# Mutating a minibinder against a STAS domain-containing protein

The starting design was a 73-residue minibinder that laid its fourth and fifth helices against a mostly helical patch of its target, a STAS domain-containing protein from Streptomycetaceae.

Target sequence: MISQSVSVTGRCGACGGVLTRNAGQRIDQDEVRWDAETTCGSCPATTRAGSHEPPTPTPEEIRQLLLQEHGPAHLTLTDGTANLISVTRALSRAHGLSLGEARTLSAELRTTGLTGTLVEMEHLATTLRARDVPVTVTPTHPA

Starting design: SPAAARRRRARRTPEFQRALRAFERSSAREPLMRGVRTDFELFGVFEDFFERIPGFPIDTEFDLLEYLLEGLN

Backbone model:
């Protein structure tokens, strides 16, 4: 299972105790899912949030925490000669994008590549490979 | 080939035929006749067209794009 998580601390507005926020992304059942849990070390308050059915986009705050902690991953075409219509259609289907949105993303993929969290890039890679678009994911910190 | 057969079936659908007729009646065809040079320019023309006439399934939009690209030489 591909996943990333991050833990940050703050202060509880109710009691002044230490809040711990654990947030993560994962690929589960071929979807990008997220969760977050905030707990106070001094009072019994616990707040949970996450993806439901259907999955919802990862909140930008959580994405930025993951990117800061782990660095981005980079998605590139393995074969720069891949058919443009096929790539663009695959991108449209992968994320429910309009023609214009998919065209913009296709242009980035063909020139500089796409960046995002490791989970997002590996999920998109899986979707693209399933549609015969060969791609490579390069993490910031190679394993 | 299976891919060619799928394209032929897609092009017989009422959705595709409606999209093709709408495109042929629009001014969106004119930039193509003036010599659009890149695939990204072509997509820009289609993006503008489908934003003006919404309601087509996304696969129909791609099927029309593919059809018209095959016809450009």

On binder helix 4, Phe43 rested against the target's Leu84, Ile85, Thr88 and Arg103, while Glu47 formed a salt bridge with that arginine. On helix 5, Phe62 lay among the target's Thr88, Arg89, Ser92 and Leu99, and the binder's Asp59, Asp63 and Glu66 all paired with Arg89. Every structure and binding outcome here was computed, not measured.

## Glu66 to Phe

The binder's Glu66 touched target Ile85 as well as pairing with Arg89. The call for Phe here was that predicted binding fell sharply. No reliable bound arrangement emerged, probably because an aromatic ring cannot replace an acid's attraction to arginine.

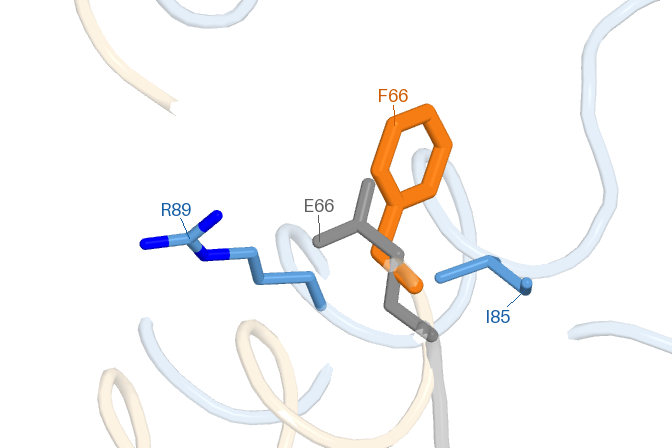
Binder Glu66 (gray) to Phe (orange), with target Ile85 and Arg89 (blue). Throughout, dashed lines are the polar contacts of just the one model drawn; the description keeps to bonds found in a majority of the models.

## Asp39 to Trp and Gly44 to Asp

The binder's Asp39 only grazed target Leu84, and its Gly44 only grazed Arg103. With Trp and Asp in their places, the prediction was essentially no change in binding.

Trp39 covered the target's Leu84, Ile85 and Thr88, and Asp44 paired with Arg103, but binder Phe43 lost Leu84 and Ile85. The new contacts may simply have offset the lost ones.

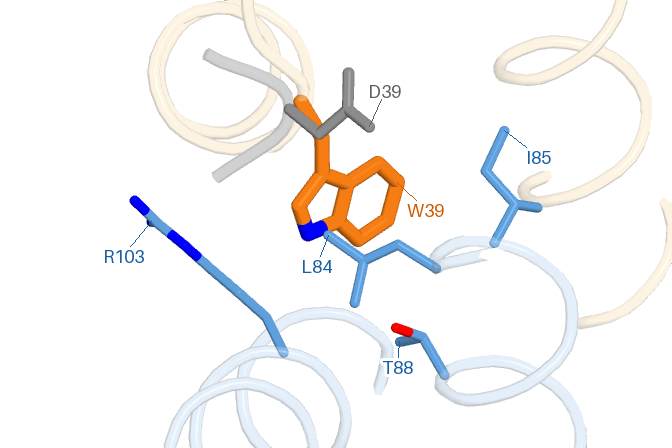
Asp39 to Trp, with target Leu84, Ile85, Thr88 and Arg103.

## Asp39 to Arg

This mutation reversed the charge of binder Asp39, at the fringe of target Leu84. The Arg39 form was predicted to grip the target about as tightly as the running best. Arg39 found no lasting partner, which may explain the tolerance, and binder Arg6 came near the like-charged target Arg89 without evident cost.

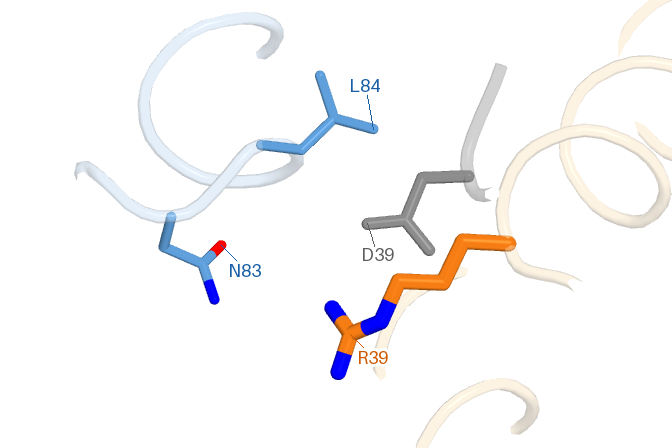
Asp39 to Arg, with target Asn83 and Leu84.

## Glu47 to Arg and Asp59 to Leu

Binder Glu47 touched target Gly100 and paired with Arg103, while binder Asp59 bridged to Arg89 and Arg93. Introduced into the running best, Arg47 and Leu59 produced a large loss in predicted binding. The binder had no dependable placement. Repulsion from Arg103 and the removal of salt bridges are both plausible causes, and this variant could not separate them.

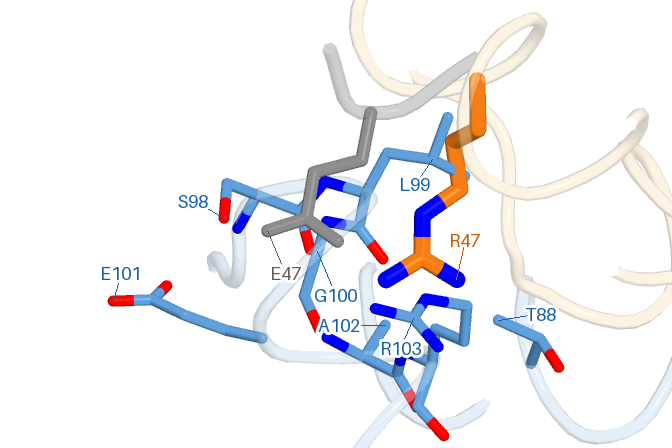
Glu47 to Arg, laid onto the earlier design's pose, with target residues including Leu99, Gly100 and Arg103.

## Asp63 to Trp

Binder Asp63, another partner of target Arg89, became Trp. The computed call was that binding went far down. The complex could not be modelled with confidence, suggesting that the site needed the charge, could not fit the large ring, or both.

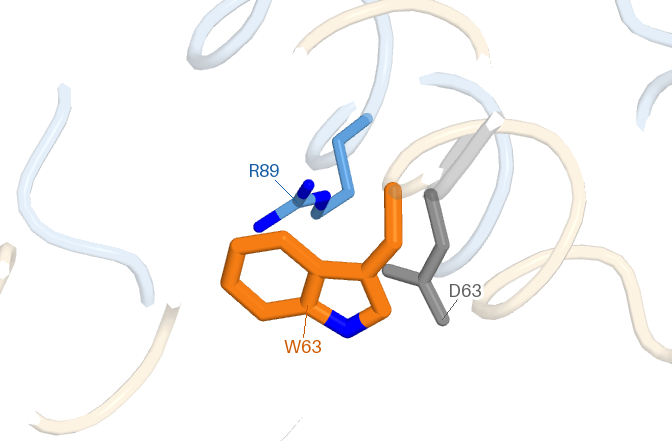
Asp63 to Trp, with target Arg89.

## Ile58 to Gln and Glu66 to Pro

Binder Ile58 leaned on target Ser98, and binder Glu66 met Ile85 and Arg89. Gln and Pro together gave a much worse predicted binder, with no clear docking position. Proline removes the charge and tends to disrupt helices, although the polar Gln58 may also have contributed.

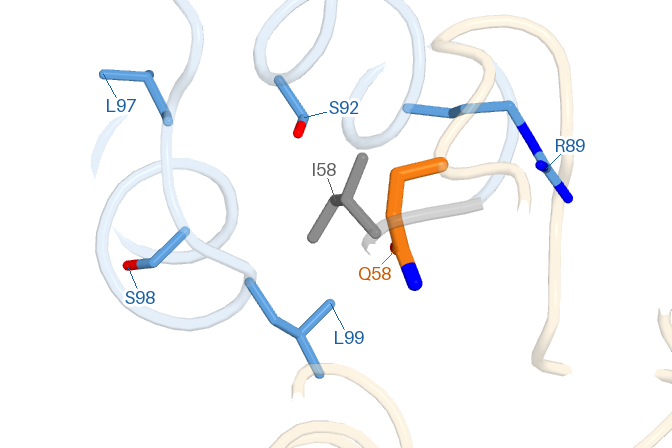
Ile58 to Gln, laid onto the earlier design's pose, with target Arg89, Ser92, Leu97, Ser98 and Leu99.

## Asp59 to Gln

Here a neutral amide replaced binder Asp59, the acid linking target Arg89 and Arg93. The Gln59 form was expected to grip far less tightly, and its position on the target was uncertain. Glutamine can form hydrogen bonds, but these arginines apparently needed a negative charge.

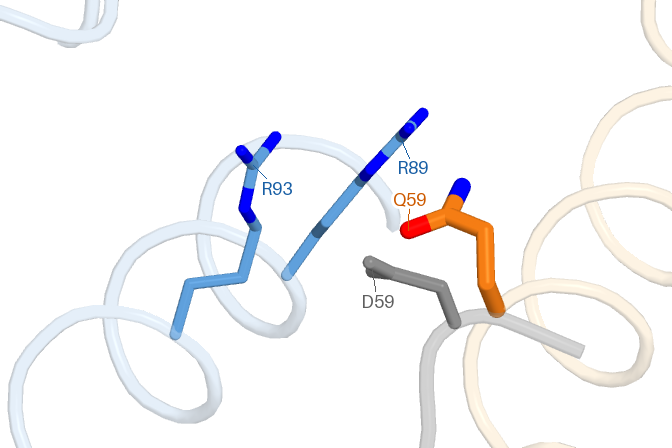
Asp59 to Gln, with target Arg89 and Arg93.

## Phe43 to Asp and Asp59 to Gln

Binder Phe43 contacted target Leu84, Ile85, Thr88 and Arg103, and binder Asp59 held Arg89 and Arg93. Placed in the running best, Asp43 and Gln59 caused a large loss in modelled binding and left no convincing complex. An acid should suit that largely nonpolar patch poorly, but Gln59 alone had already caused a large loss, so the effect of Asp43 remained unknown.

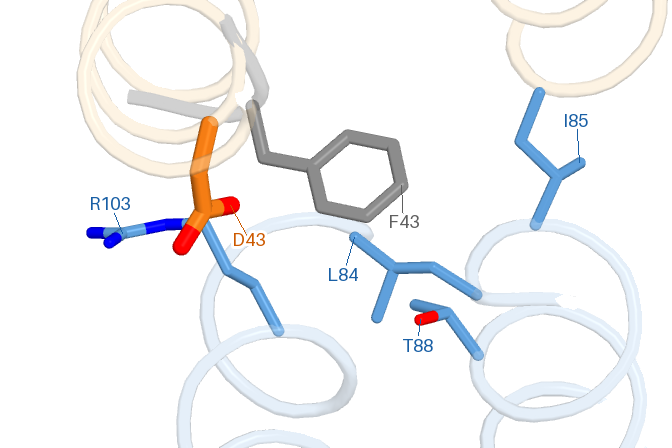
Phe43 to Asp, laid onto the earlier design's pose, with target Leu84, Ile85, Thr88 and Arg103.

## Leu69 to Ile

Binder Leu69, which lay against target Ile85, became its isomer. Predicted binding came out flat. Ile69 kept the contact, so the different branching seemed to matter little.

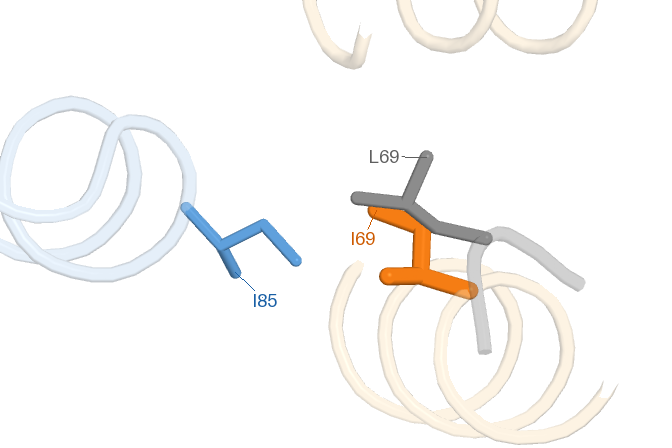
Leu69 to Ile, with target Ile85.

## Phe40 to Val

The ring of binder Phe40 rested on target Arg103. Shrinking it to Val meant no real change in predicted binding. Val40 hardly reached the arginine, implying that this contact contributed little. The starting design remained the running best.

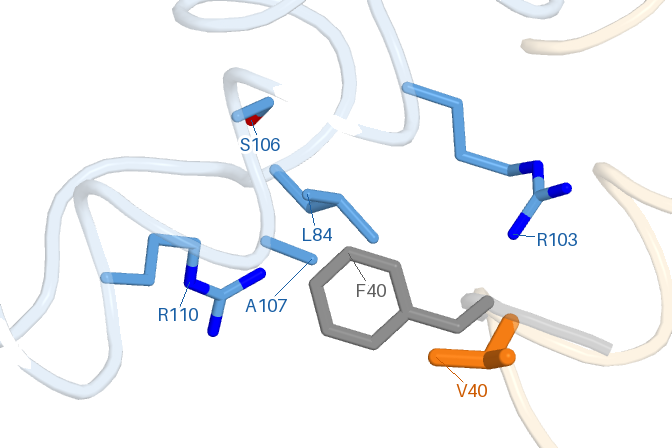
Phe40 to Val, with target Leu84, Arg103, Ser106, Ala107 and Arg110.

## Phe43 to Leu

A smaller hydrophobic side chain replaced binder Phe43 amid target Leu84, Ile85, Thr88 and Arg103. The Leu43 form was predicted to grip more tightly and became the running best.

Leucine kept all those neighbours. Meanwhile binder Asp39 gained a hydrogen bond to the target's Leu84 backbone, contact with Ile85 and a salt bridge with Arg110. Less bulk probably let helix 4 settle more snugly, showing how a mutation can act through another residue.

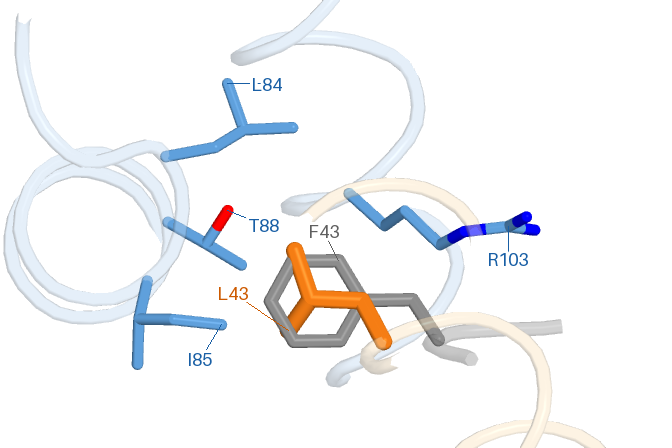
Phe43 to Leu, with target Leu84, Ile85, Thr88 and Arg103.

## Glu47 to Ala

Binder Glu47 now touched target Leu99 and Gly100 and still paired with Arg103. Introduced into the running best, Ala47 produced a gain in predicted binding and was carried forward with Leu43.

Ala47 retained only Leu99. Binder Leu43 also reached Leu99 and binder Ile58 met target Ser92, although Asp39 lost its hydrogen bond and salt bridge. Closer packing may have outweighed these polar contacts, since salt bridges exposed to water often contribute little.

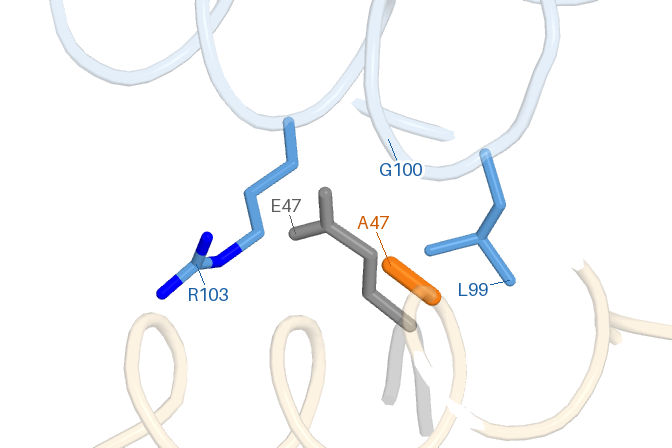
Glu47 to Ala, with target Leu99, Gly100 and Arg103.

## Ile58 to Val and Glu61 to Ser

Binder Ile58 sat against target Ser92 and Leu99, while binder Glu61 just brushed Leu99. For Val and Ser together, the call was a steep drop in predicted binding.

Val58 only skimmed the target's Ser92 and Leu97, Ser61 stayed marginal, and binder Leu43 lost Leu99. New links from binder Asp39 to target Arg110 and from binder Glu51 to the Gly100 backbone did not compensate. Looser packing is a likely cause, though neither mutation was tested alone.

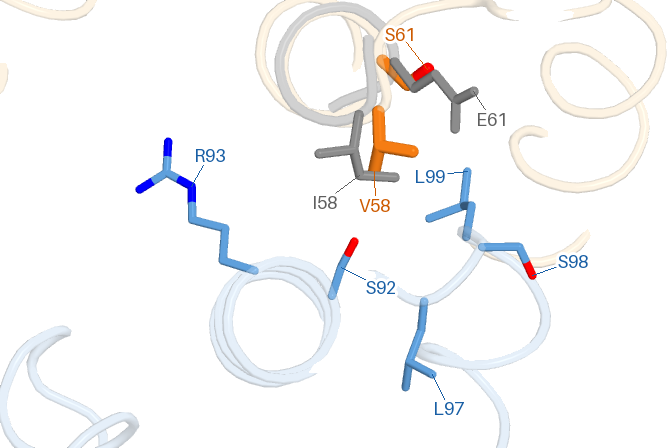
Ile58 to Val and Glu61 to Ser, with target Ser92, Arg93, Leu97, Ser98 and Leu99.

## Phe62 to Glu

Binder Phe62 nestled among target Thr88, Arg89, Ser92 and Leu99. Glu in its place made a far worse predicted binder, with no trustworthy bound structure. Even beside an arginine, this position seemed to need nonpolar bulk more than another acid.

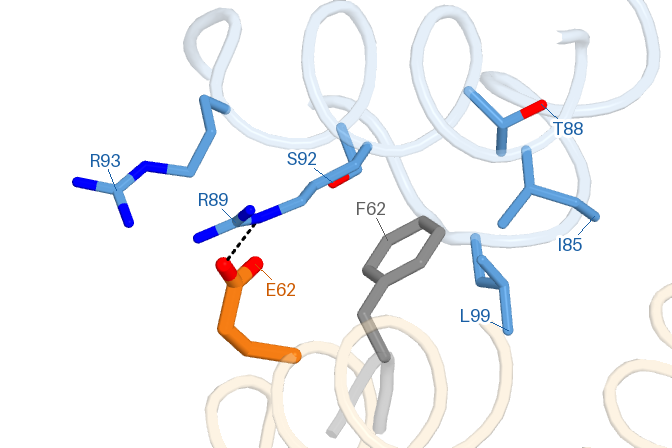
Phe62 to Glu, with target Ile85, Thr88, Arg89, Ser92, Arg93 and Leu99.

## Leu43 to Ala and Glu66 to Leu

Binder Leu43 spanned target Leu84, Ile85, Thr88, Leu99 and Arg103, and binder Glu66 paired with Arg89. The form carrying Ala43 and Leu66 was computed to grip much less tightly and could not be placed reliably. Lost packing, lost charge or both could explain this.

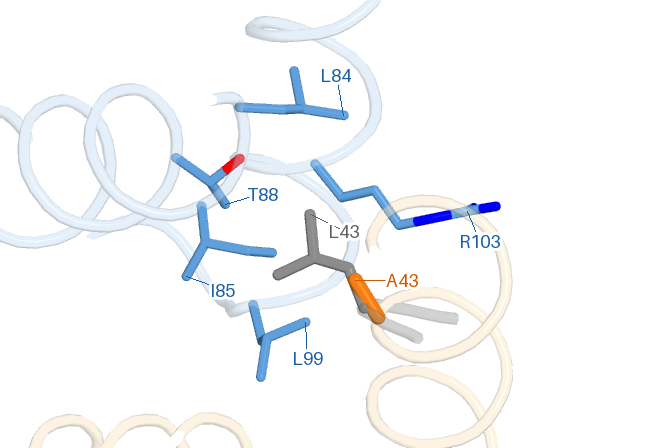
Leu43 to Ala, with target Leu84, Ile85, Thr88, Leu99 and Arg103.

## Asp39 to Asn and Leu69 to Ala

Binder Asp39 lay against target Leu84 and Ile85, while binder Leu69 by now scarcely reached Ile85. Added to the running best, Asn39 and Ala69 produced a gain in predicted binding, and both were kept.

Asn39 hydrogen-bonded to target Asn83 and stayed on Ile85, Ala69 made no lasting contact, and binder Ile58 traded target Ser92 for Ser98. A neutral amide may suit this partly nonpolar edge, but the gain belongs to the pair.

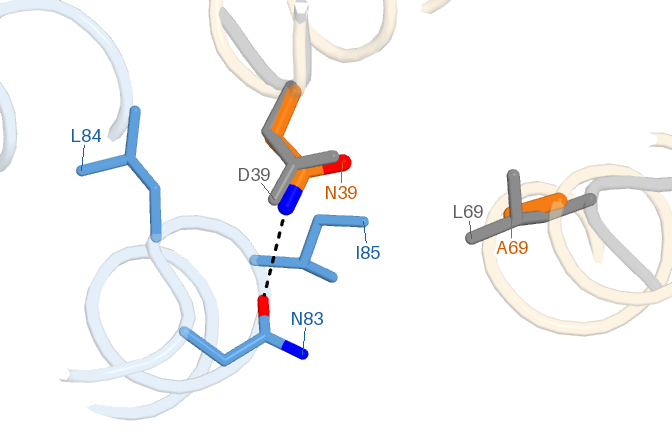
Asp39 to Asn and Leu69 to Ala, with target Asn83, Leu84 and Ile85.

## Glu61 to Gln

This mutation neutralized binder Glu61, which made only glancing contact with target Leu99. The computed call was that binding stayed level, so it was not kept. Gln61 remained peripheral, and binder Ile58 lost target Ser98. The charge at position 61 appeared dispensable, hinting that Val58 mattered more than Ser61 in their joint variant.

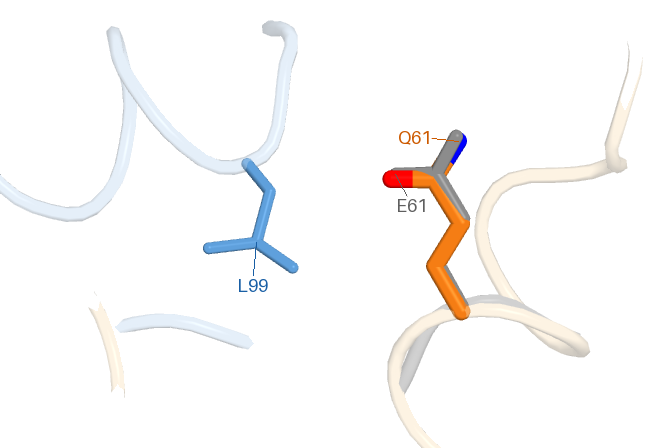
Glu61 to Gln, with target Leu99.

## Glu66 to Asp

Binder Glu66, paired with target Arg89, was shortened by one carbon. The predicted result was a worse binder, and the running best stood.

Asp66 still reached Arg89, but binder Asp59 lost its salt bridge and backbone hydrogen bond with that arginine, and binder Ile58 lost target Ser98. The shorter acid may have strained the surrounding network. The loss was milder than with Phe, consistent with both charge and reach mattering.

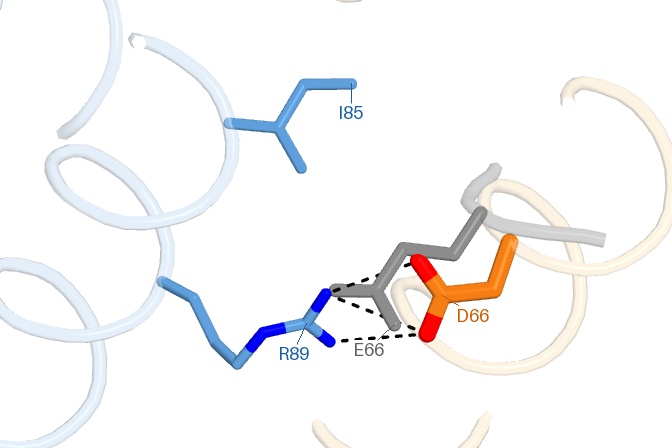
Glu66 to Asp, with target Ile85 and Arg89.

## The overall best design

The best design combined Asp39 to Asn, Phe43 to Leu, Glu47 to Ala and Leu69 to Ala. It was predicted to bind far better than the start, with a confidently modelled interface.

Final design: SPAAARRRRARRTPEFQRALRAFERSSAREPLMRGVRTNFELLGVFADFFERIPGFPIDTEFDLLEYLAEGLN

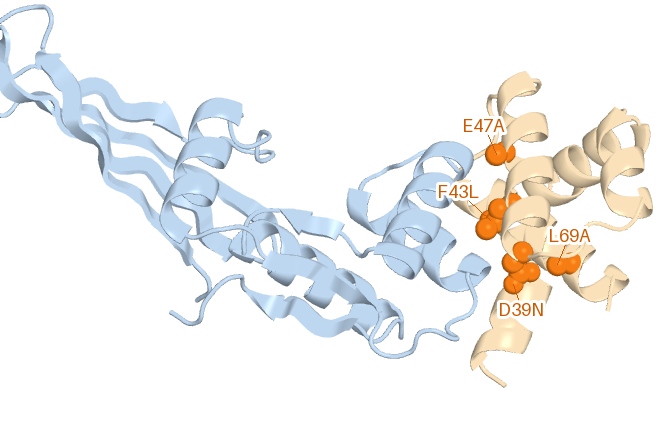
The final complex, with the target in pale blue, the binder in pale orange and side chains that differ from the start as orange spheres.

## What this target wants from a binder

The predictions favor acids on binder helix 5: Asp59, Asp63 and Glu66 around target Arg89, with Asp59 also reaching Arg93. Every variant that removed one fared far worse. They also favor hydrophobic packing, with binder Phe62 near target Thr88 and Leu99, Leu over Phe at binder position 43 against target Leu84 and Ile85, and probably Ile at 58.

At the binder's margins, they favor a small Ala at 47 and the combination of Asn39 with Ala69, while positions 40 and 61 tolerated Val and Gln. They argue against neutralizing the acid cluster, shortening Glu66 or putting an acid at 62, and against assuming that an added salt bridge will strengthen binding.